# A nanobody against an Azoarcus KTSC domain

A methionine at the very beginning of the chain is the most distinctive residue in this site on the KTSC domain-containing protein from Azoarcus. The rest of the site includes strands bearing both nonpolar and acidic side chains, and a basic stretch at the opposite end of the chain. Every structure and outcome described here was computed, and no affinity was measured.

Target sequence: MERYQNLSGRSSITGYEIGDGQIVVEYDDGSAYLFTKGSVGAGSVTEMARLARSGYGLYSYIAAVVKKRRAKRIR

Starting nanobody: QVQLQESGGGLVQPGGSLRLSCAASGTFGKSLIVGWYRQAPGKERELVASILLSGSAKYAESVEGRFTISRDNVKNTLYLQMNSLKPEDTAMYYCRDFASDSWGQGTQVTVSS

Co-folded model of the target and the binder:
Amino acid sequence: MERYQNLSGRSSITGYEIGDGQIVVEYDDGSAYLFTKGSVGAGSVTEMARLARSGYGLYSYIAAVVKKRRAKRIR
Amino acid sequence: QVQLQESGGGLVQPGGSLRLSCAASGTFGKSLIVGWYRQAPGKERELVASILLSGSAKYAESVEGRFTISRDNVKNTLYLQMNSLKPEDTAMYYCRDFASDSWGQGTQVTVSS
Repeated sequence: MERYQNLSGRSSITGYEIGDGQIVVEYDDGSAYLFTKGSVGAGSVTEMARLARSGYGLYSYIAAVVKKRRAKRIR
Repeated sequence: QVQLQESGGGLVQPGGSLRLSCAASGTFGKSLIVGWYRQAPGKERELVASILLSGSAKYAESVEGRFTISRDNVKNTLYLQMNSLKPEDTAMYYCRDFASDSWGQGTQVTVSS
């Protein structure tokens, strides 16, 4: 699990891991979600991976574009 | 498309150990996250442990320190080493591939004297 830098300081996202057409996102309450190209589209997984690595904008992208409801809840 | 088969369950005394295996077909070795669930009689199915492709693992508090999840991505196999077993660990244990939302048929673990 990679640490999310949270450069805005306002995101509840704490960690991520990137796989082939997949990304796991972890939040400060301990919850985690799997997003796949099948559930959110390949373009969104690619953009989420870019934002995750940059440390900025991932929370807003999920809230506005992707939505958690399209993810598989892990925990 | 992913087929999962659990094995290694059985009857064991309190304090004993078991090692569960989940043999998988297809793209299991590329799945970013896989895990073990259990369901005790009269209870909801609960996440016991999960493991990322990187090997990073998370555990339910009730099993942390006693159970160890591992994966062999070459053999497409998921493992759960269960030590210091207690009667409350009695349940049907299932493996899950999160990406395909696939489940095995389960293997029974029974802990009693």

Numbering runs sequentially along each chain and follows no antibody scheme. Each round made replacements in the best nanobody so far, called the incumbent.

## Round 1: K58R and A99P

Binder K58, in CDR2, formed a salt bridge with target E26 and lay against R75, despite their like charges. A99, in CDR3, grazed target Q22, L34 and T36. The K58R/A99P variant was expected to bind more tightly than the starting design, and it became the incumbent.

R58 kept the lysine's contacts, while P99 settled against Q22 and L34. Proline may have steadied the loop, but this round could not separate the two replacements.

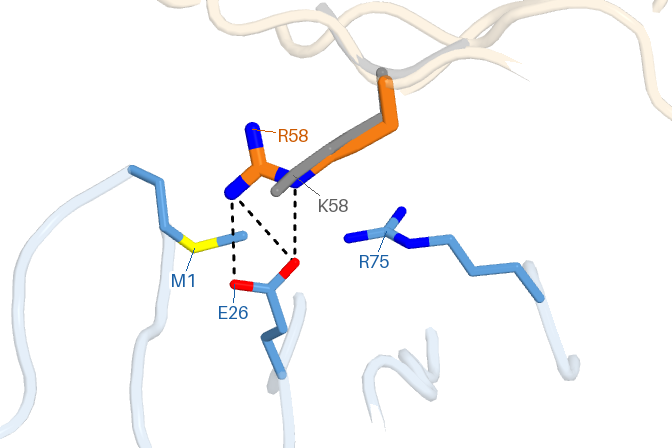
K58R near target M1, E26 and R75, with the old side chain in gray, the new one in orange and target residues in blue. Throughout, dashed lines are the polar contacts of just the one model drawn; the text follows the consensus of the predictions, so the two can differ.

## Round 2: L52M

Binder L52, in CDR2, rested on target M1, E17 and V24. L52M was best regarded as neutral for predicted binding, and the incumbent stayed. Methionine touched the same residues, apparently offering equivalent nonpolar cover.

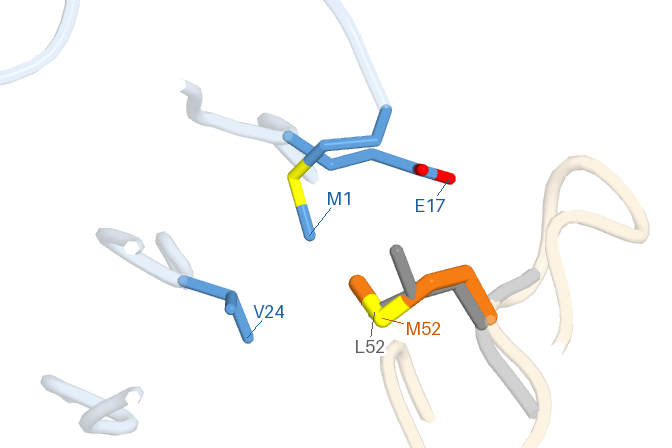
L52M beside target M1, E17 and V24.

## Round 3: S50D and D101L

Binder S50, in CDR2, brushed target I74 and R75, while D101, in CDR3, lay against K72. With S50D and D101L in place, the binder fell far short of the incumbent in the prediction and was discarded.

No reliable binding arrangement emerged, so there were no contacts to interpret. Adding a charge near I74, removing an acid beside K72, or both could have been responsible.

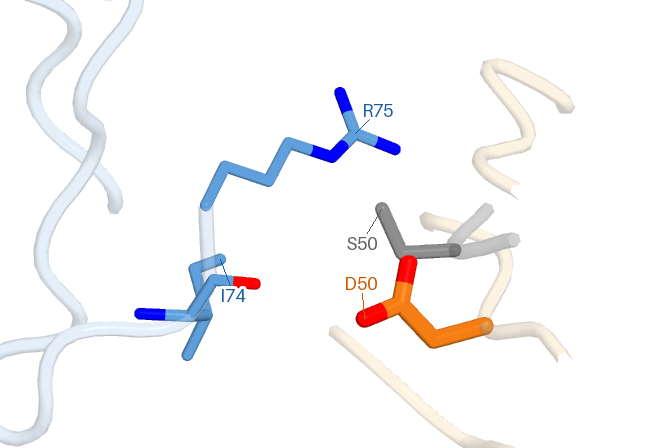
S50D near target I74 and R75.

## Round 4: R58Y and P99L

Binder R58 paired with target E26 and leaned on R75, while P99 met Q22 and L34. The R58Y/P99L variant engaged the target about as strongly as the incumbent in the model, and was not adopted.

Y58 kept the R75 contact without the salt bridge. L99 touched Q22 and T36 and made a backbone hydrogen bond to K72. Binder Y37, L47 and R96 gained contacts along target residues 73 to 75, while L52 left V24 and S54 lost its backbone bond to E17. These gains and losses may have cancelled.

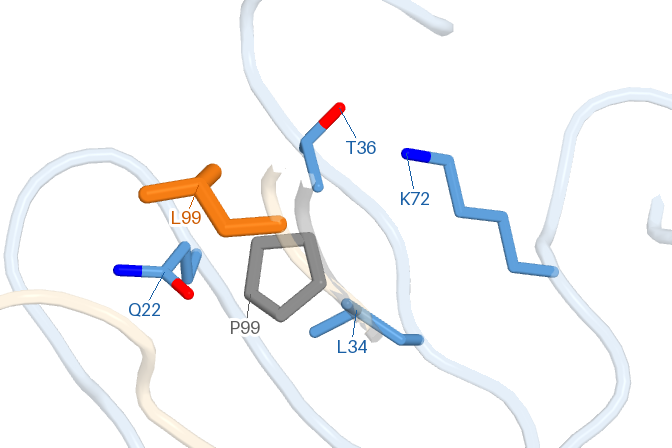
P99L among target Q22, L34, T36 and K72.

## Round 5: I33F

Binder I33, in CDR1, nestled against target V24, L34 and I74. The I33F variant was predicted to bind far more weakly than the incumbent and was dropped. The model could not place it with confidence. Although phenylalanine is also hydrophobic, its rigid ring was plausibly too large for this space.

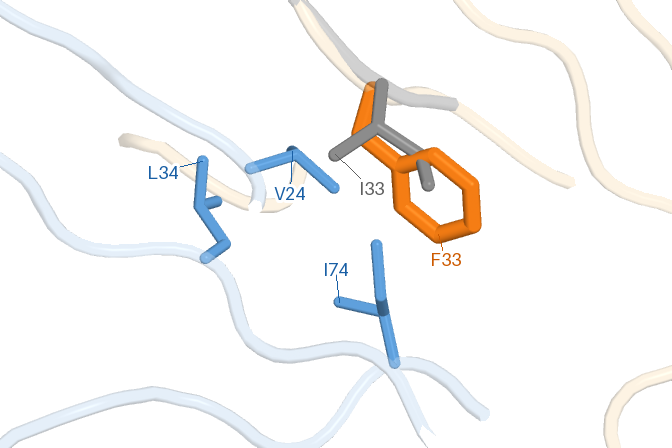
I33F among target V24, L34 and I74.

## Round 6: L32V

Binder L32, in CDR1, spanned target E17, I18, G19, Q22, I23 and V24, with a backbone hydrogen bond to Q22. L32V counted as an upgrade to predicted binding and joined the incumbent.

V32 kept the hydrogen bond but no longer reached I18 or I23. Valine is shorter and favors an extended backbone, so it may have sat more comfortably against these strands despite touching less of them.

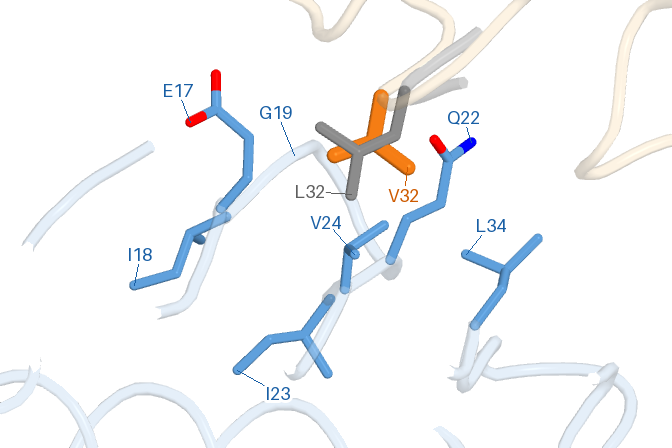
L32V against target E17, I18, G19, Q22, I23, V24 and L34.

## Round 7: S56V

Binder S56, in CDR2, touched target M1. With S56V in place, the binder roughly matched the incumbent's computed binding, so serine stayed. Valine also touched M1, and extra nonpolar surface there seemed to offer little.

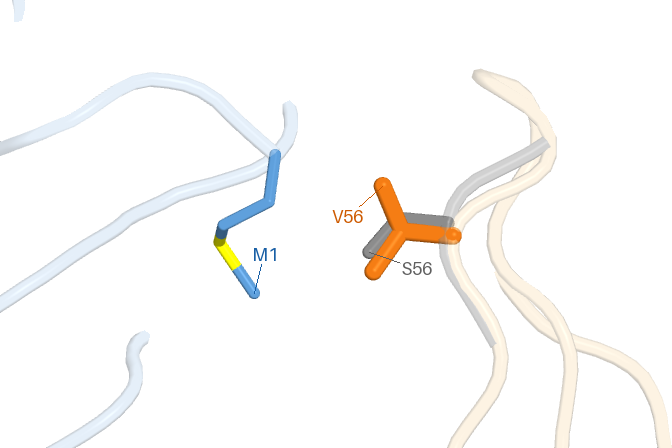
S56V next to target M1.

## Round 8: F98E

Binder F98, in CDR3, covered target I74 and made a backbone hydrogen bond to K72. In the model, the F98E variant engaged the target far less strongly than the incumbent, and it was set aside.

E98 formed a salt bridge with K72, but both original contacts disappeared, as did that between binder L52 and target V24. An ion pair with a flexible lysine was probably a poor exchange for nonpolar packing and a backbone bond.

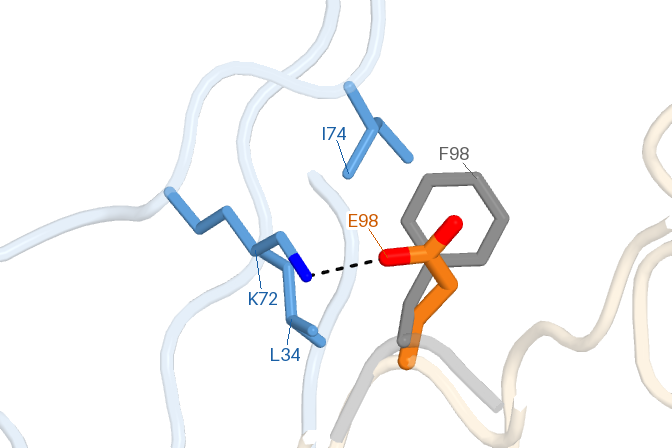
F98E near target L34, K72 and I74.

## Round 9: L53W

Binder L53, in CDR2, only skimmed target E17, I18 and G19. The L53W variant was expected to bind more weakly than the incumbent and was not kept. W53 gained a backbone hydrogen bond to E17, so the contacts did not explain the decline.

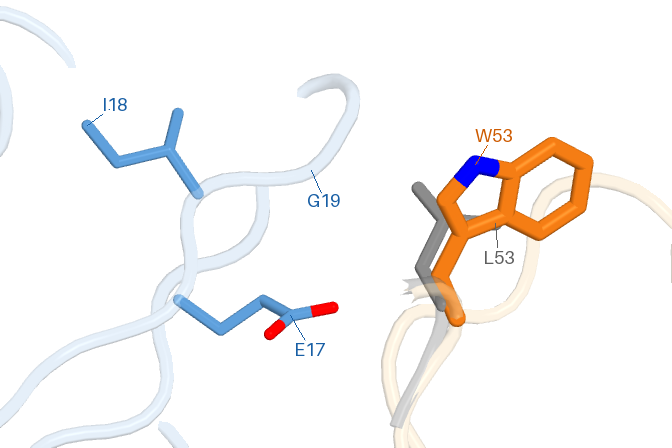
L53W beside target E17, I18 and G19.

## Round 10: R96W

Binder R96, in CDR3, sat close to the like charge of target K72. R96W amounted to a large downgrade in predicted binding, and arginine remained.

W96 removed the apparent repulsion but scarcely met K72. The contacts left so large a loss unexplained, though arginine may have supported the shape of CDR3, or the indole may have crowded it.

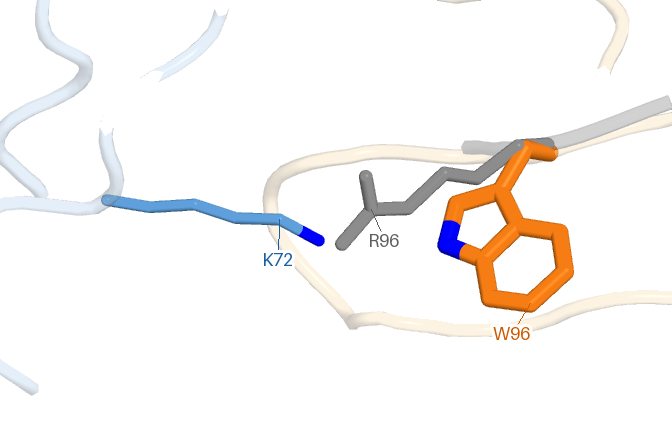
R96W near target K72.

## Round 11: S56G

Binder S56 still lay against target M1. With S56G in place, the binder performed about as well as the incumbent in the prediction, and the replacement was not retained. Glycine made no lasting target contact, suggesting that the serine side chain contributed little in this design.

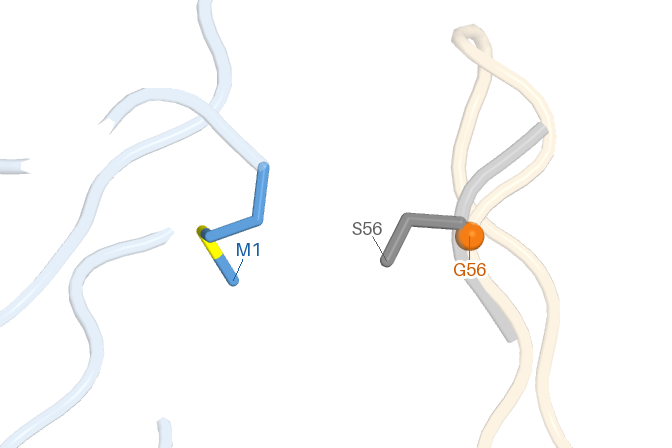
S56G near target M1.

## Round 12: P99A

Binder P99 rested on target Q22 and L34. The P99A variant was modelled as engaging the target far less strongly than the incumbent, so proline stayed.

A99 kept Q22 but lost L34. This reversal isolated one replacement from round 1 and showed that proline mattered in the current design. Its ring probably supplied both packing and loop restraint, although leucine had been tolerated alongside Y58 with a different set of contacts.

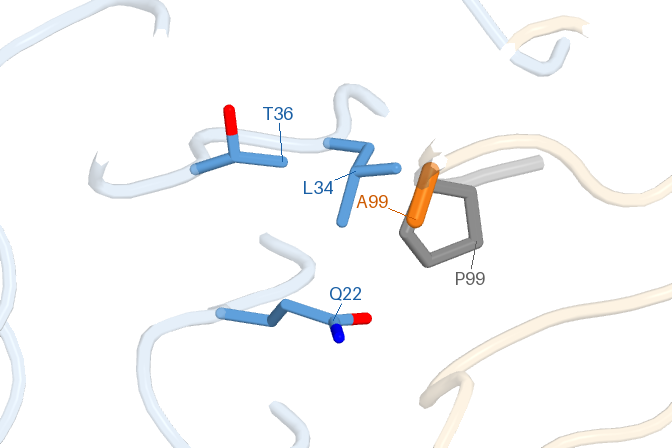
P99A among target Q22, L34 and T36.

## Round 13: S50D

Binder S50, now replaced on its own, lightly touched target R75. The S50D variant was predicted to bind more weakly than the incumbent and was rejected.

D50 formed a salt bridge with R75, but binder I33 and L52 both lost contact with target V24. The new pairing may have drawn the binder off that nonpolar patch. Aspartate could therefore have contributed to the result of round 3, where the effect of D101L remained unknown.

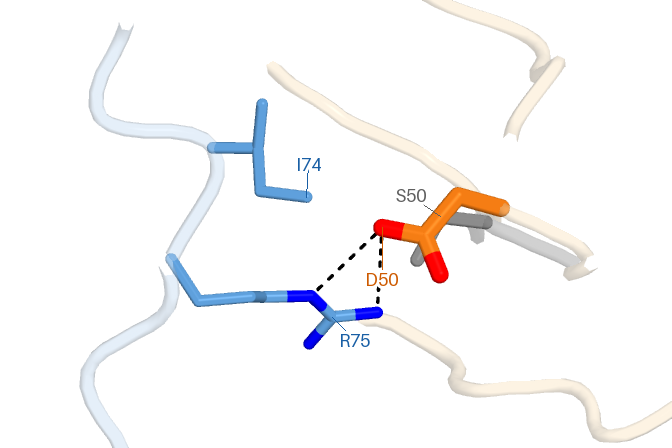
S50D beside target I74 and R75.

## Round 14: F98I

Binder F98 provided packing on target I74 and a backbone bond to K72. F98I was a downgrade to computed binding and was not carried forward.

I98 preserved the bond but missed I74. Glutamate had also lost that contact, so the position seemed to need the reach of the ring as well as its nonpolar character.

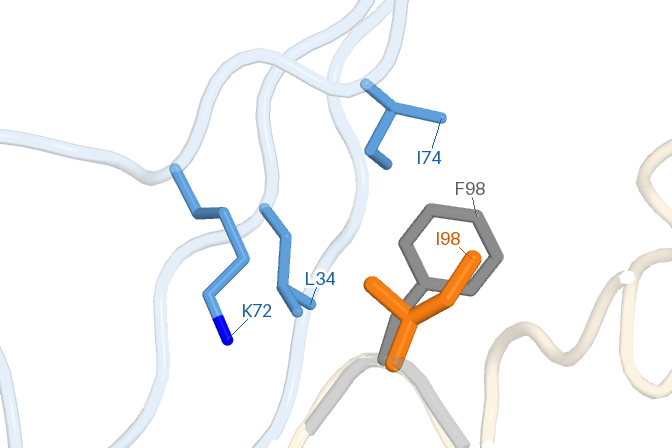
F98I near target L34, K72 and I74.

## Round 15: R58Q

Binder R58 bridged to target E26 while lying against R75. With R58Q in place, the binder underperformed the incumbent in the prediction, and arginine was kept.

Q58 touched and hydrogen-bonded to R75, but the salt bridge vanished and binder L52 left target V24. Pairing with E26 apparently outweighed the nearby like charge. Y58 had also lacked the bridge, but came with P99L and new contacts that may have compensated.

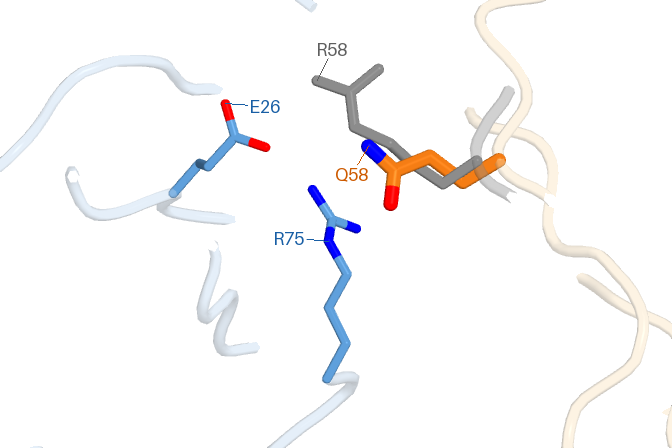
R58Q near target E26 and R75.

## Round 16: S56F

Binder S56, still touching target M1, was next replaced with an aromatic residue. The S56F variant was predicted to engage the target about as strongly as the incumbent, which remained unchanged. F56 also lay on M1. With glycine, valine and phenylalanine all tolerated, this position appeared indifferent to size.

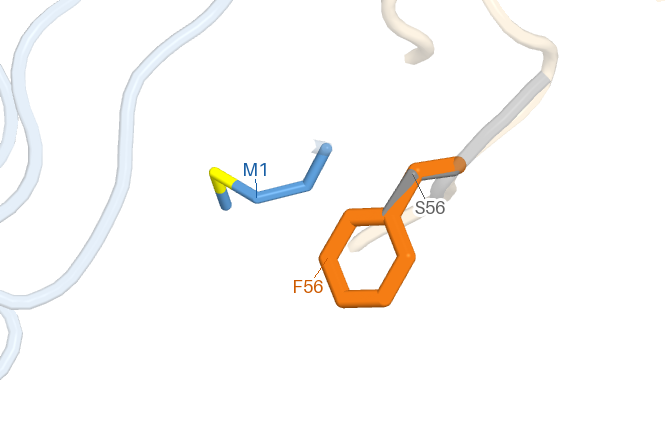
S56F next to target M1.

## Round 17: L52F

Binder L52 occupied the patch formed by target M1, E17 and V24. The L52F variant was expected to bind more tightly than the incumbent and took its place.

F52 touched the same residues, but neighboring contacts grew. Binder V32 reached target I18, L53 made a backbone hydrogen bond to E17, and S56 bonded to the backbone of M1. The flat ring may have filled the patch and seated CDR2 better than flexible leucine or methionine.

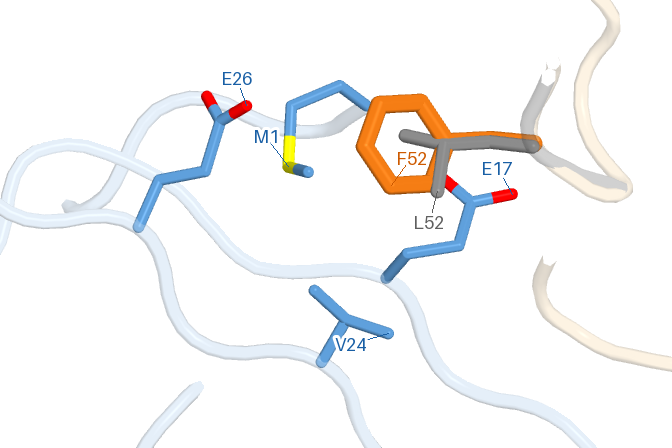
L52F among target M1, E17, V24 and E26.

## Round 18: V32L and R58S

Binder V32 lay across target E17, I18, G19, Q22 and V24, and R58 paired with E26. Together, V32L and R58S were a large downgrade to predicted binding, and the incumbent stood.

L32 added target I23 and binder K30 gained a backbone bond to Q22, but S58 lost the salt bridge and only grazed R75. Binder I33 left V24, while L53 and S54 lost hydrogen bonds to E17 and M1, respectively. Earlier rounds suggested that both replacements could have hurt, though their shares here were unknown.

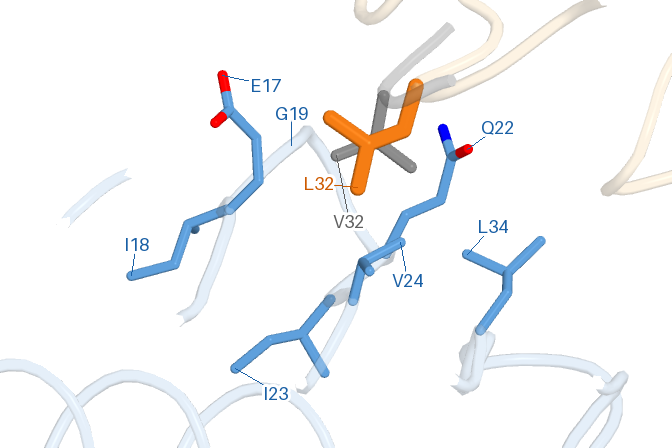
V32L against target E17, I18, G19, Q22, I23, V24 and L34.

## The final design

The best design overall carried L32V, L52F, K58R and A99P. It was predicted to bind far better than the starting nanobody, with a confidently modelled interface.

Final sequence: QVQLQESGGGLVQPGGSLRLSCAASGTFGKSVIVGWYRQAPGKERELVASIFLSGSARYAESVEGRFTISRDNVKNTLYLQMNSLKPEDTAMYYCRDFPSDSWGQGTQVTVSS

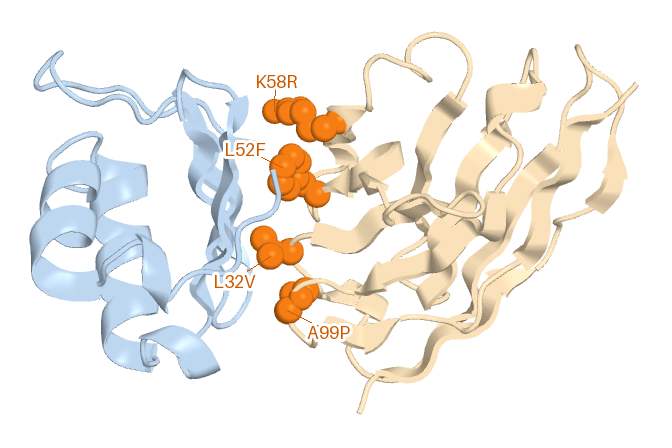
The final complex, with the target in pale blue, the binder in pale orange and side chains that differ from the start as orange spheres.

## What this target wants from a binder

The predictions favored nonpolar side chains sized to their places. Across the target's strands, this meant a compact valine at binder position 32, isoleucine at 33 against V24 and I74, and phenylalanine at 52 over M1, E17 and V24. In CDR3, they favored phenylalanine at 98 to reach I74 and proline at 99 against Q22 and L34.

Among polar residues, the predictions favored a long basic side chain at binder position 58 to pair with target E26, and keeping arginine at 96. The modelled interface also included hydrogen bonds from CDR2 to target M1 and E17, and a salt bridge from binder D101 to K72, whose value was never isolated. Position 56 accepted every side chain tried.

The predictions disfavored phenylalanine at binder position 33, tryptophan at 53 or 96, and acids at 50 or 98. Both acids gained salt bridges with the target's basic tail yet weakened computed binding, probably because they cost nonpolar packing on V24 or I74.